The target is an AraC family transcriptional regulator from an unclassified Chitinophaga, possibly a single domain of it.

Target sequence: MQHFLPYYTILPPFARKMADRVATSLTSFPIRLSAPGLHYIDRLLNCTYTGSLRSMYIDARIMDTMTEVLSIAEGSAKREIQLTDEETSRILQIRKLLGENLHKHYRIKDLSRMVYINEYKLKRGFQQVVGASIFDYQLNRRMQEAQMHLSNTEMSLEEIAEATGYQYLSSFISAFRHHFGLTPSVFRKQWRR

Starting minibinder: SISDRLYSLLKSVYSFVKKLVKKVAKKRGNNENYEEIVSHIEKKMYRMLKALSEIFKEEDKKS

Structure prediction before any mutation:
Amino acid sequence: MQHFLPYYTILPPFARKMADRVATSLTSFPIRLSAPGLHYIDRLLNCTYTGSLRSMYIDARIMDTMTEVLSIAEGSAKREIQLTDEETSRILQIRKLLGENLHKHYRIKDLSRMVYINEYKLKRGFQQVVGASIFDYQLNRRMQEAQMHLSNTEMSLEEIAEATGYQYLSSFISAFRHHFGLTPSVFRKQWRR
Amino acid sequence: SISDRLYSLLKSVYSFVKKLVKKVAKKRGNNENYEEIVSHIEKKMYRMLKALSEIFKEEDKKS
């Protein structure tokens, strides 16, 4: 494996750029496939092949559909939106609110109402001003808070999950491992002298 | 991190494709085929997410 190239380096500039733009586009706009895009789905649903040929055909049409969705999302994403000074200030207020209330779940609709900025503009504006999506910002802050609790308190893993906004312990453990590369239990053992 | 973004991207795209297949199937009245297709999409998503996890484990070892 010394000569194994990380596959993510081939994925990488496109996928990194795509992740934020596509996530924003997929959650902010209804994406409508063109007539050719809908044709792929019709071909999936009307497939008459059997066995392994059916699997191959379905896989190909799924990839066609995914490519079309990604192309539309890429084309519809704006690189920069116009924000007034007041809108920028209110987006920073949302950042502060999220950072001070990590245990709470805010719907984008509720945040949008609080600052009088429509959902699309809020998501794009937050990314532009803060440098991360609302989701990524919350995740990073929740993981930092969890790390602080593991290092500085005797709180149980269940208590830390609740304090950082996770309904299920398993979701917390998975997110923590994904973020830090090790489980909360292993992290606590290594942190303690 | 980049791995969290890729996971989120893949989950979002596959979820969106599943919703489109269900919507079109409902319009067409094709209920039996869409369940098989949705199951196929879920299996493909799982395999892709697992493969990405393995790639990022290798990167973590090298850092």

All structures and outcomes here are a model's predictions, plausible but never measured.

## Mutant 1

Which is predicted to bind more strongly, the starting design or its mutant with N to F at position 31? Binder loop residue N31 has no steady target contact.

Prediction: The mutant appears stronger and becomes the reference, the best design so far. The pose shifts, but F31 makes no lasting contact either, leaving the gain unexplained.

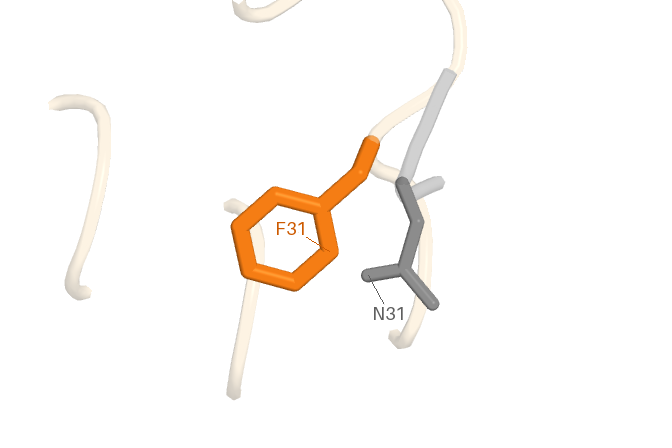
N to F at position 31 has no target residue nearby; close-ups show old side chains gray, new ones orange and target residues blue. The close-ups each come from a single predicted structure, whose polar contacts are dashed; some don't hold up in repeat predictions, and the text doesn't count them.

## Mutant 2

What does H to E at position 40 do to predicted binding? On the binder's second helix, H40 packs against target S55 and I58 and hydrogen-bonds to D59.

Prediction: The effect is strongly negative, and the reference stays. No reliable pose emerges, perhaps because E40 and D59 repel each other.

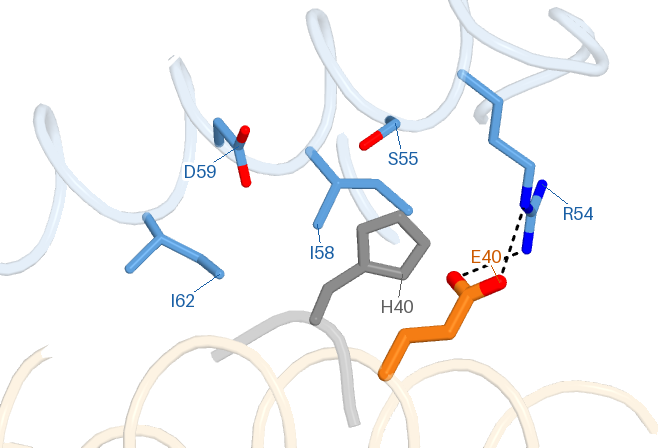
H to E at position 40, near target S55, I58 and D59.

## Mutant 3

Would L to Q at position 20 with A to G at position 25 alter binding? Both lie on the binder's first helix, touching target L33 and L45 respectively.

Prediction: Yes, modelled binding weakens, so neither is kept. In a shifted pose, Q20 meets target L33 and I41, while G25 only grazes L45. Glycine may cost both packing and helix stability.

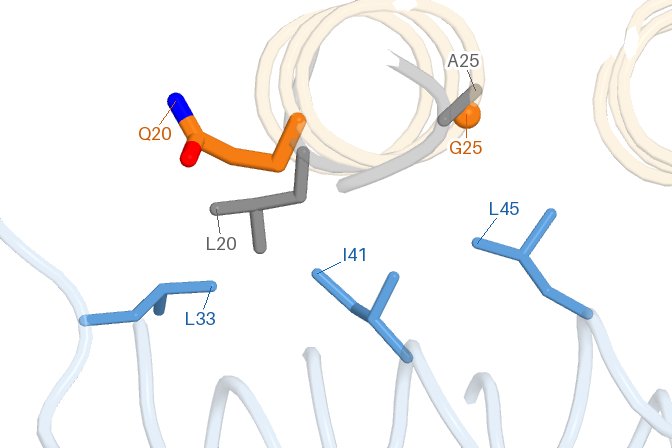
L to Q at position 20 and A to G at position 25, near target L33, I41 and L45.

## Mutant 4

Should L to Q at position 20, now with K to E at position 27, leave binding intact? L20 touches target L33; K27 has no steady partner.

Prediction: Computed binding changes for the better, making this the reference. Q20 retains L33, E27 stays free, and the pose shifts to bring binder V21 against target I41. Since Q20 appears in both outcomes, G25 becomes the likelier culprit in mutant 3.

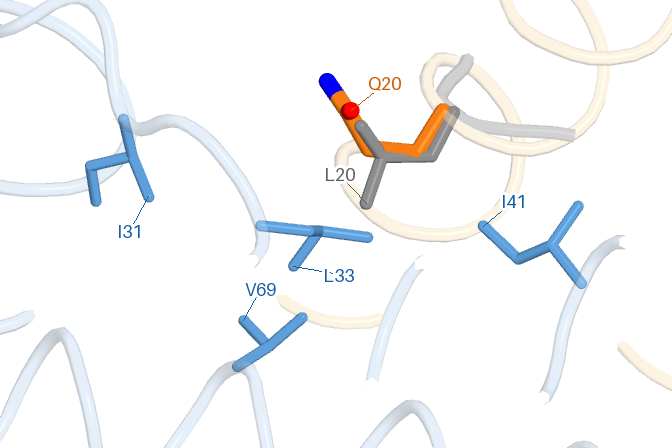
L to Q at position 20, near target I31, L33, I41 and V69.

## Mutant 5

Which is expected to bind more strongly, the reference or V to Y at position 21? V21 rests against target I41.

Prediction: The reference, by far. The mutant finds no dependable pose, suggesting that an aromatic ring is too bulky here.

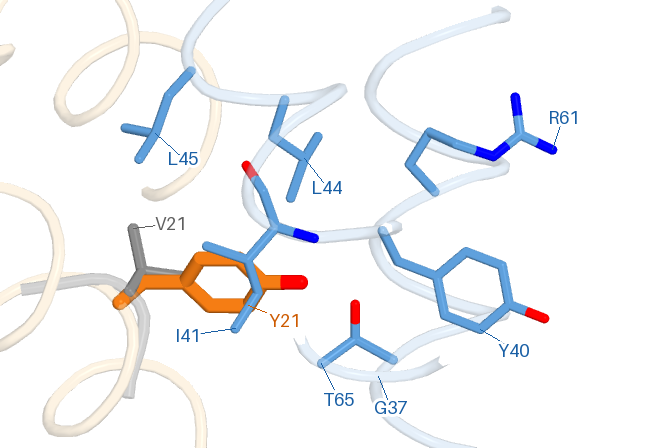
V to Y at position 21, laid onto the earlier pose near target I41, L44 and L45.

## Mutant 6

What is the effect of L to I at position 6 with V to L at position 21? L6 packs against target R16, and V21 against I41.

Prediction: Strongly negative; both are dropped. I6 loses R16, and L21 trades I41 for target L45. Either the altered branching at 6 or the extra length at 21 could spoil the fit.

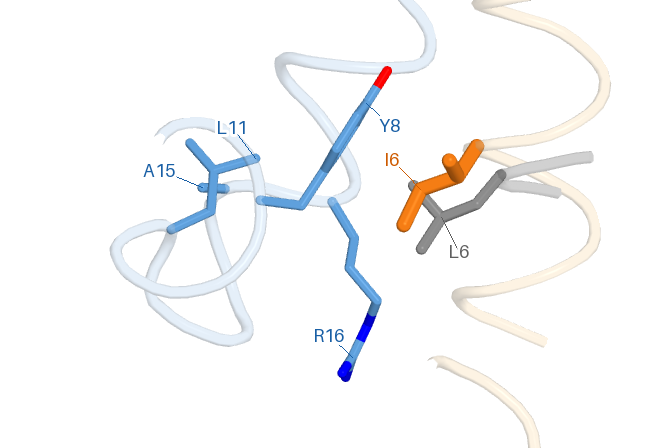
L to I at position 6, near target L11, A15 and R16.

## Mutant 7

Would L to K at position 6 with A to V at position 51 make a difference? L6 touches target R16; A51, on the second helix, has no steady contact.

Prediction: Yes, binding is expected to be weaker, and the reference stands. Neither new residue engages the target. Both replacements for L6 lose R16, hinting that leucine's shape matters, though neither is tested alone.

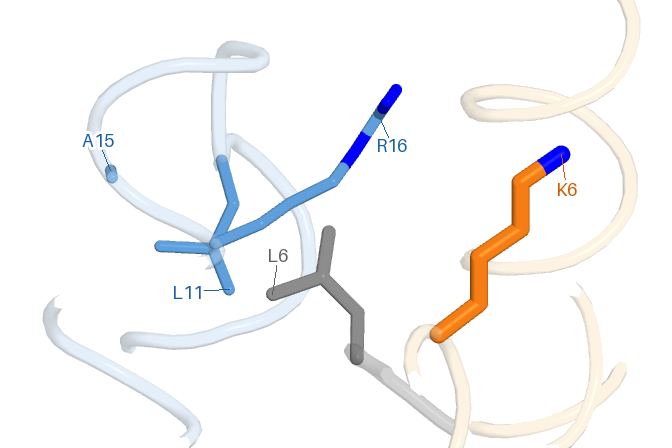
L to K at position 6, near target L11, A15 and R16.

## Mutant 8

Should binding survive R to L at position 5 unchanged? Early in the first helix, R5 forms a salt bridge with target D20.

Prediction: Modelled binding changes for the worse, so R5 stays. L5 packs against target R16, A19 and D20, but this apparently cannot replace the charge pairing.

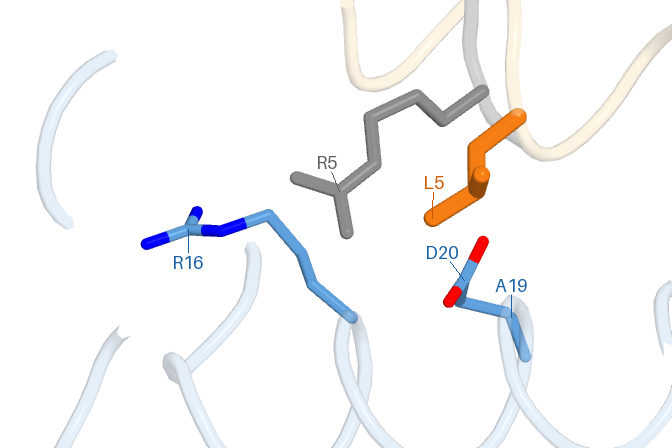
R to L at position 5, near target R16, A19 and D20.

## Mutant 9

How does Y to Q at position 14 with I to T at position 41 rank against the reference? From different helices, binder Y14 touches target M66 and binder I41 touches target I62.

Prediction: The reference is expected to bind far more strongly and remains. Q14 loses M66, and T41 scarcely reaches I62. Smaller, polar side chains probably cover this hydrophobic patch poorly.

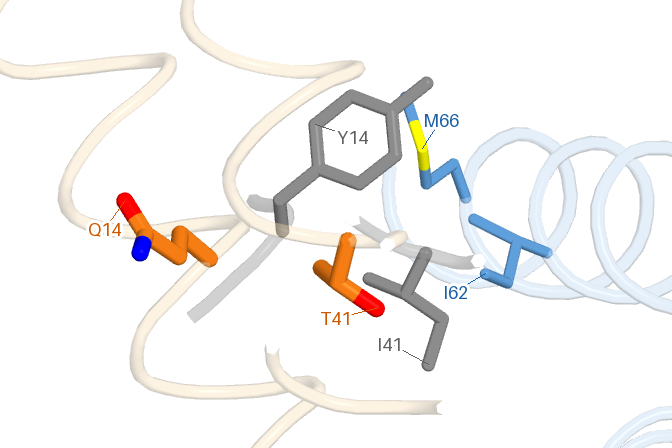
Y to Q at position 14 and I to T at position 41, near target I62 and M66.

## Mutant 10

What is the effect of F to V at position 16 with M to Q at position 48? F16 packs against target L26, I31 and V69; M48 grazes M66.

Prediction: Positive, giving a new reference. Both replacements keep those contacts, and binder Q20 gains a hydrogen bond to the backbone of target I31. A smaller residue at 16 may allow a closer approach, but Q48 could also contribute.

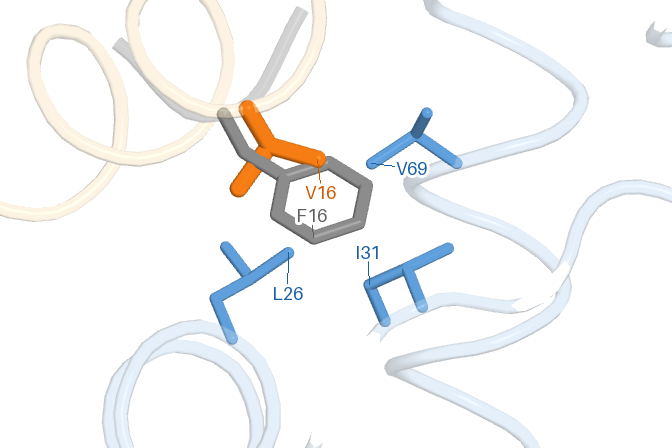
F to V at position 16, near target L26, I31 and V69.

## Mutant 11

Would binding differ with V to L at position 13, Q to I at position 20, V to M at position 21 and L to I at position 52? V13 touches target L26, M66 and L70; Q20 bonds to I31 and touches L33; V21 meets I41; L52 is free.

Prediction: Yes, computed binding is weaker, and none is kept. L13 adds target V69, I20 packs against I31, L33 and I41, M21 adds L45, and I52 stays free. The pose shifts; crowding or the lost backbone hydrogen bond may outweigh the added packing.

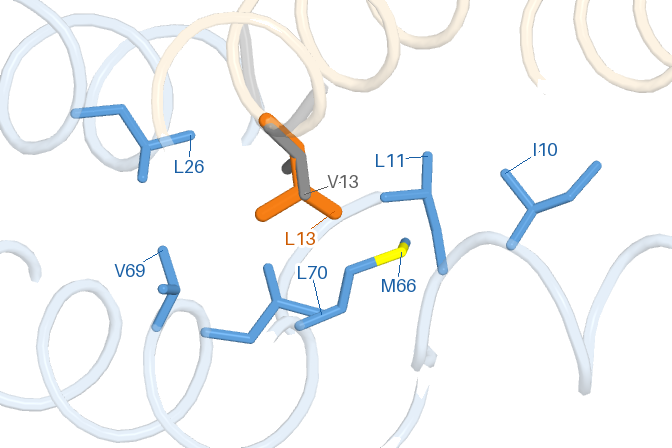
V to L at position 13, near target L26, M66, V69 and L70.

## Mutant 12

Should I to Y at position 55 change binding? Late in the second helix, I55 has no steady target contact.

Prediction: Modelled binding stays essentially intact, and the reference is retained. Y55 finds no partner either, which probably explains the indifference.

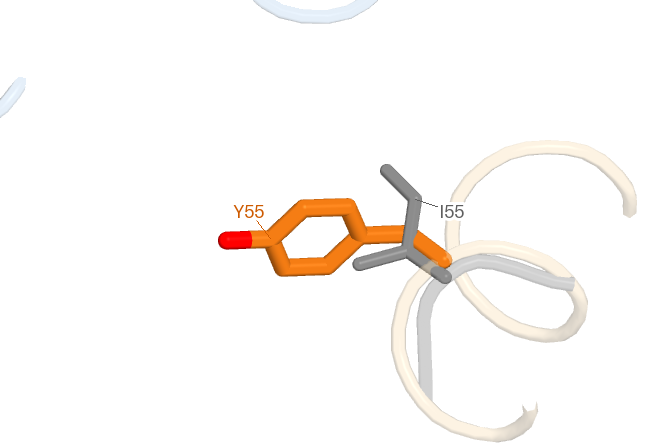
I to Y at position 55, with no target residue close enough to draw.

## Mutant 13

Which is predicted to bind more strongly, the reference or a mutant with I to E at position 2, Y to H at position 14, V to A at position 24 and I to K at position 41? I2 touches target R16, Y14 touches M66, V24 touches I41 and L45, and binder I41 touches I62.

Prediction: The reference, by a wide margin. E2 loses its contact, A24 barely reaches its partners, and H14 and K41 keep theirs. The pose shifts and binder R5 loses its salt bridge. Poorer hydrophobic packing is plausible, but no single mutation can be blamed.

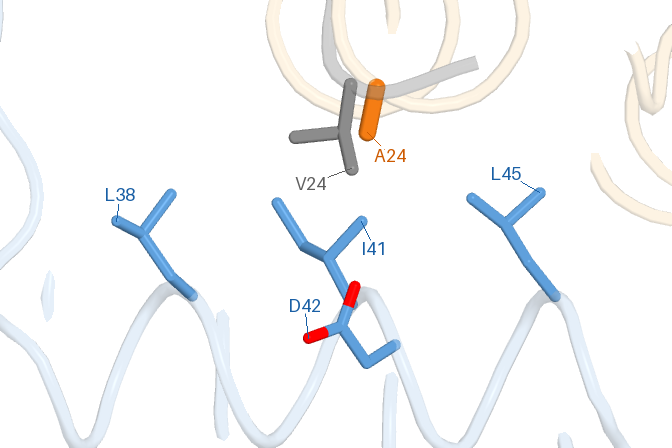
V to A at position 24, near target L38, I41, D42 and L45.

## Mutant 14

How do N to Q at position 30 and K to F at position 44 affect predicted binding? Loop residue N30 hydrogen-bonds to target N46 and the backbone of L45; K44 touches M63.

Prediction: Negatively, so both are discarded. F44 adds target D59 and I62, but Q30 loses the backbone bond, and binder N33 loses bonds to target C47 and R54. The loop may need the shorter amide.

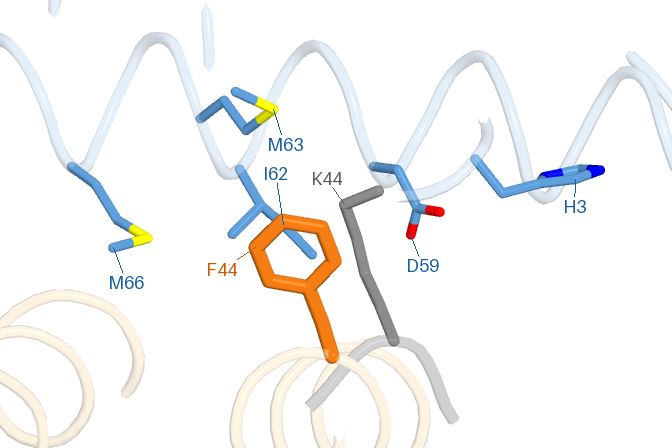
K to F at position 44, near target D59, I62 and M63.

## Mutant 15

Would S to A at position 12 with V to E at position 16 alter binding? Both touch target L26, and V16 also meets I31 and V69.

Prediction: No, hardly at all; the reference stays. The pose shifts, yet both replacements keep those partners. Glutamate's carbon chain may supply the packing while its charge stays exposed.

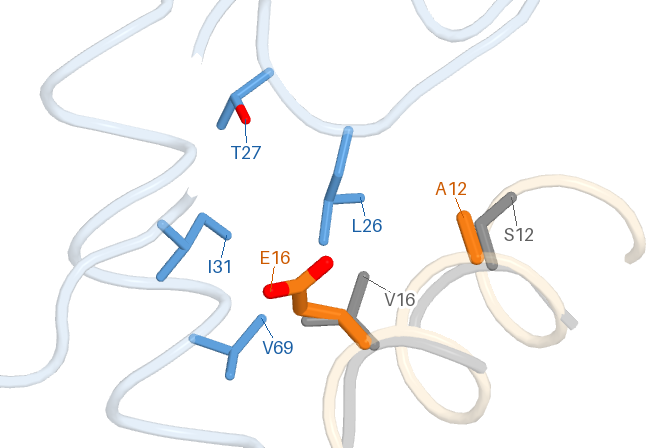
S to A at position 12 and V to E at position 16, near target L26, I31 and V69.

## Mutant 16

Should binding change with I to Q at position 2, S to A at position 12, Y to F at position 14 and K to A at position 26? I2 touches target R16, S12 touches L26, Y14 touches M66, and K26 is free.

Prediction: Computed binding changes for the better, and all are kept. Q2 only brushes R16, A12 brushes L26 and T27, F14 holds M66, and A26 stays free. Binder L6, L9 and L10 gain packing against target R16, A15 and L11 respectively. A more hydrophobic ring and helix-favoring alanines may help, but their shares cannot be separated.

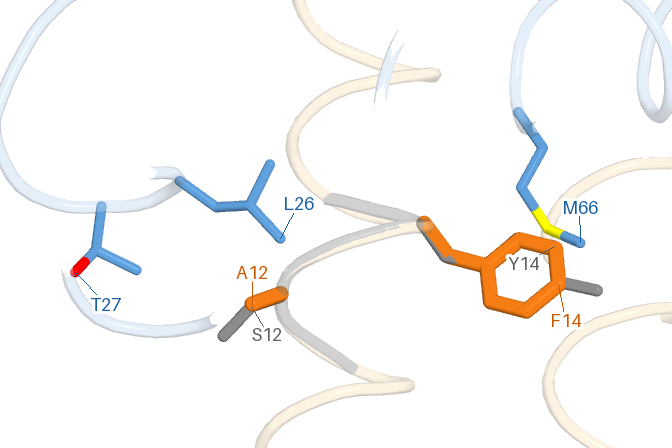
S to A at position 12 and Y to F at position 14, near target L26, T27 and M66.

## What the target wants

Mutant 16 is the best design overall, predicted to bind far more strongly than the starting design.

Final sequence: SQSDRLYSLLKAVFSVVKKQVKKVAAERGNFENYEEIVSHIEKKMYRQLKALSEIFKEEDKKS

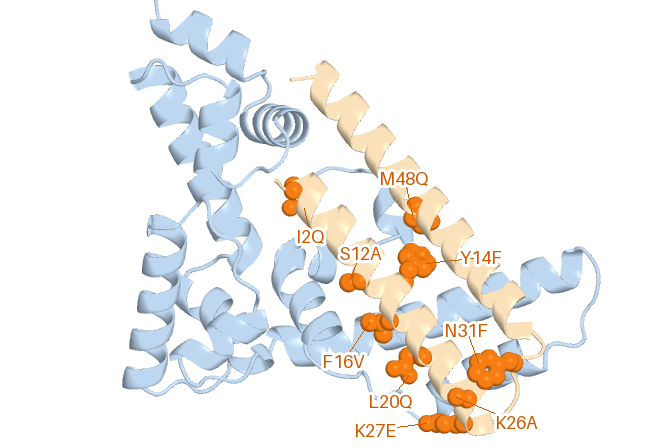
The final complex, with the target pale blue, the binder pale orange and changed side chains as orange spheres.

The predictions favor a snug hydrophobic face on the binder's first helix: leucines at 6, 9 and 10, an aromatic ring at 14 against target M66, and compact residues at 13, 17, 21, 24 and 25. Position 16 tolerates variety. On the second helix, I37 and I41 cover target L44, L45 and I62.

They also favor specific polar partners: binder R5 near target D20, R28 with D42, E36 with R54, H40 with D59, and amides at 20, 30 and 33 that reach the target's backbone.

The clearest things to avoid, by these predictions, are an acid at 40, tyrosine at 21 and leucine in place of R5. Combined mutations also caution against any enlargement of 21, shrinking 24 or 25, replacing L6, and polar residues at 14 or 41. Extra contacts alone do not ensure stronger predicted binding.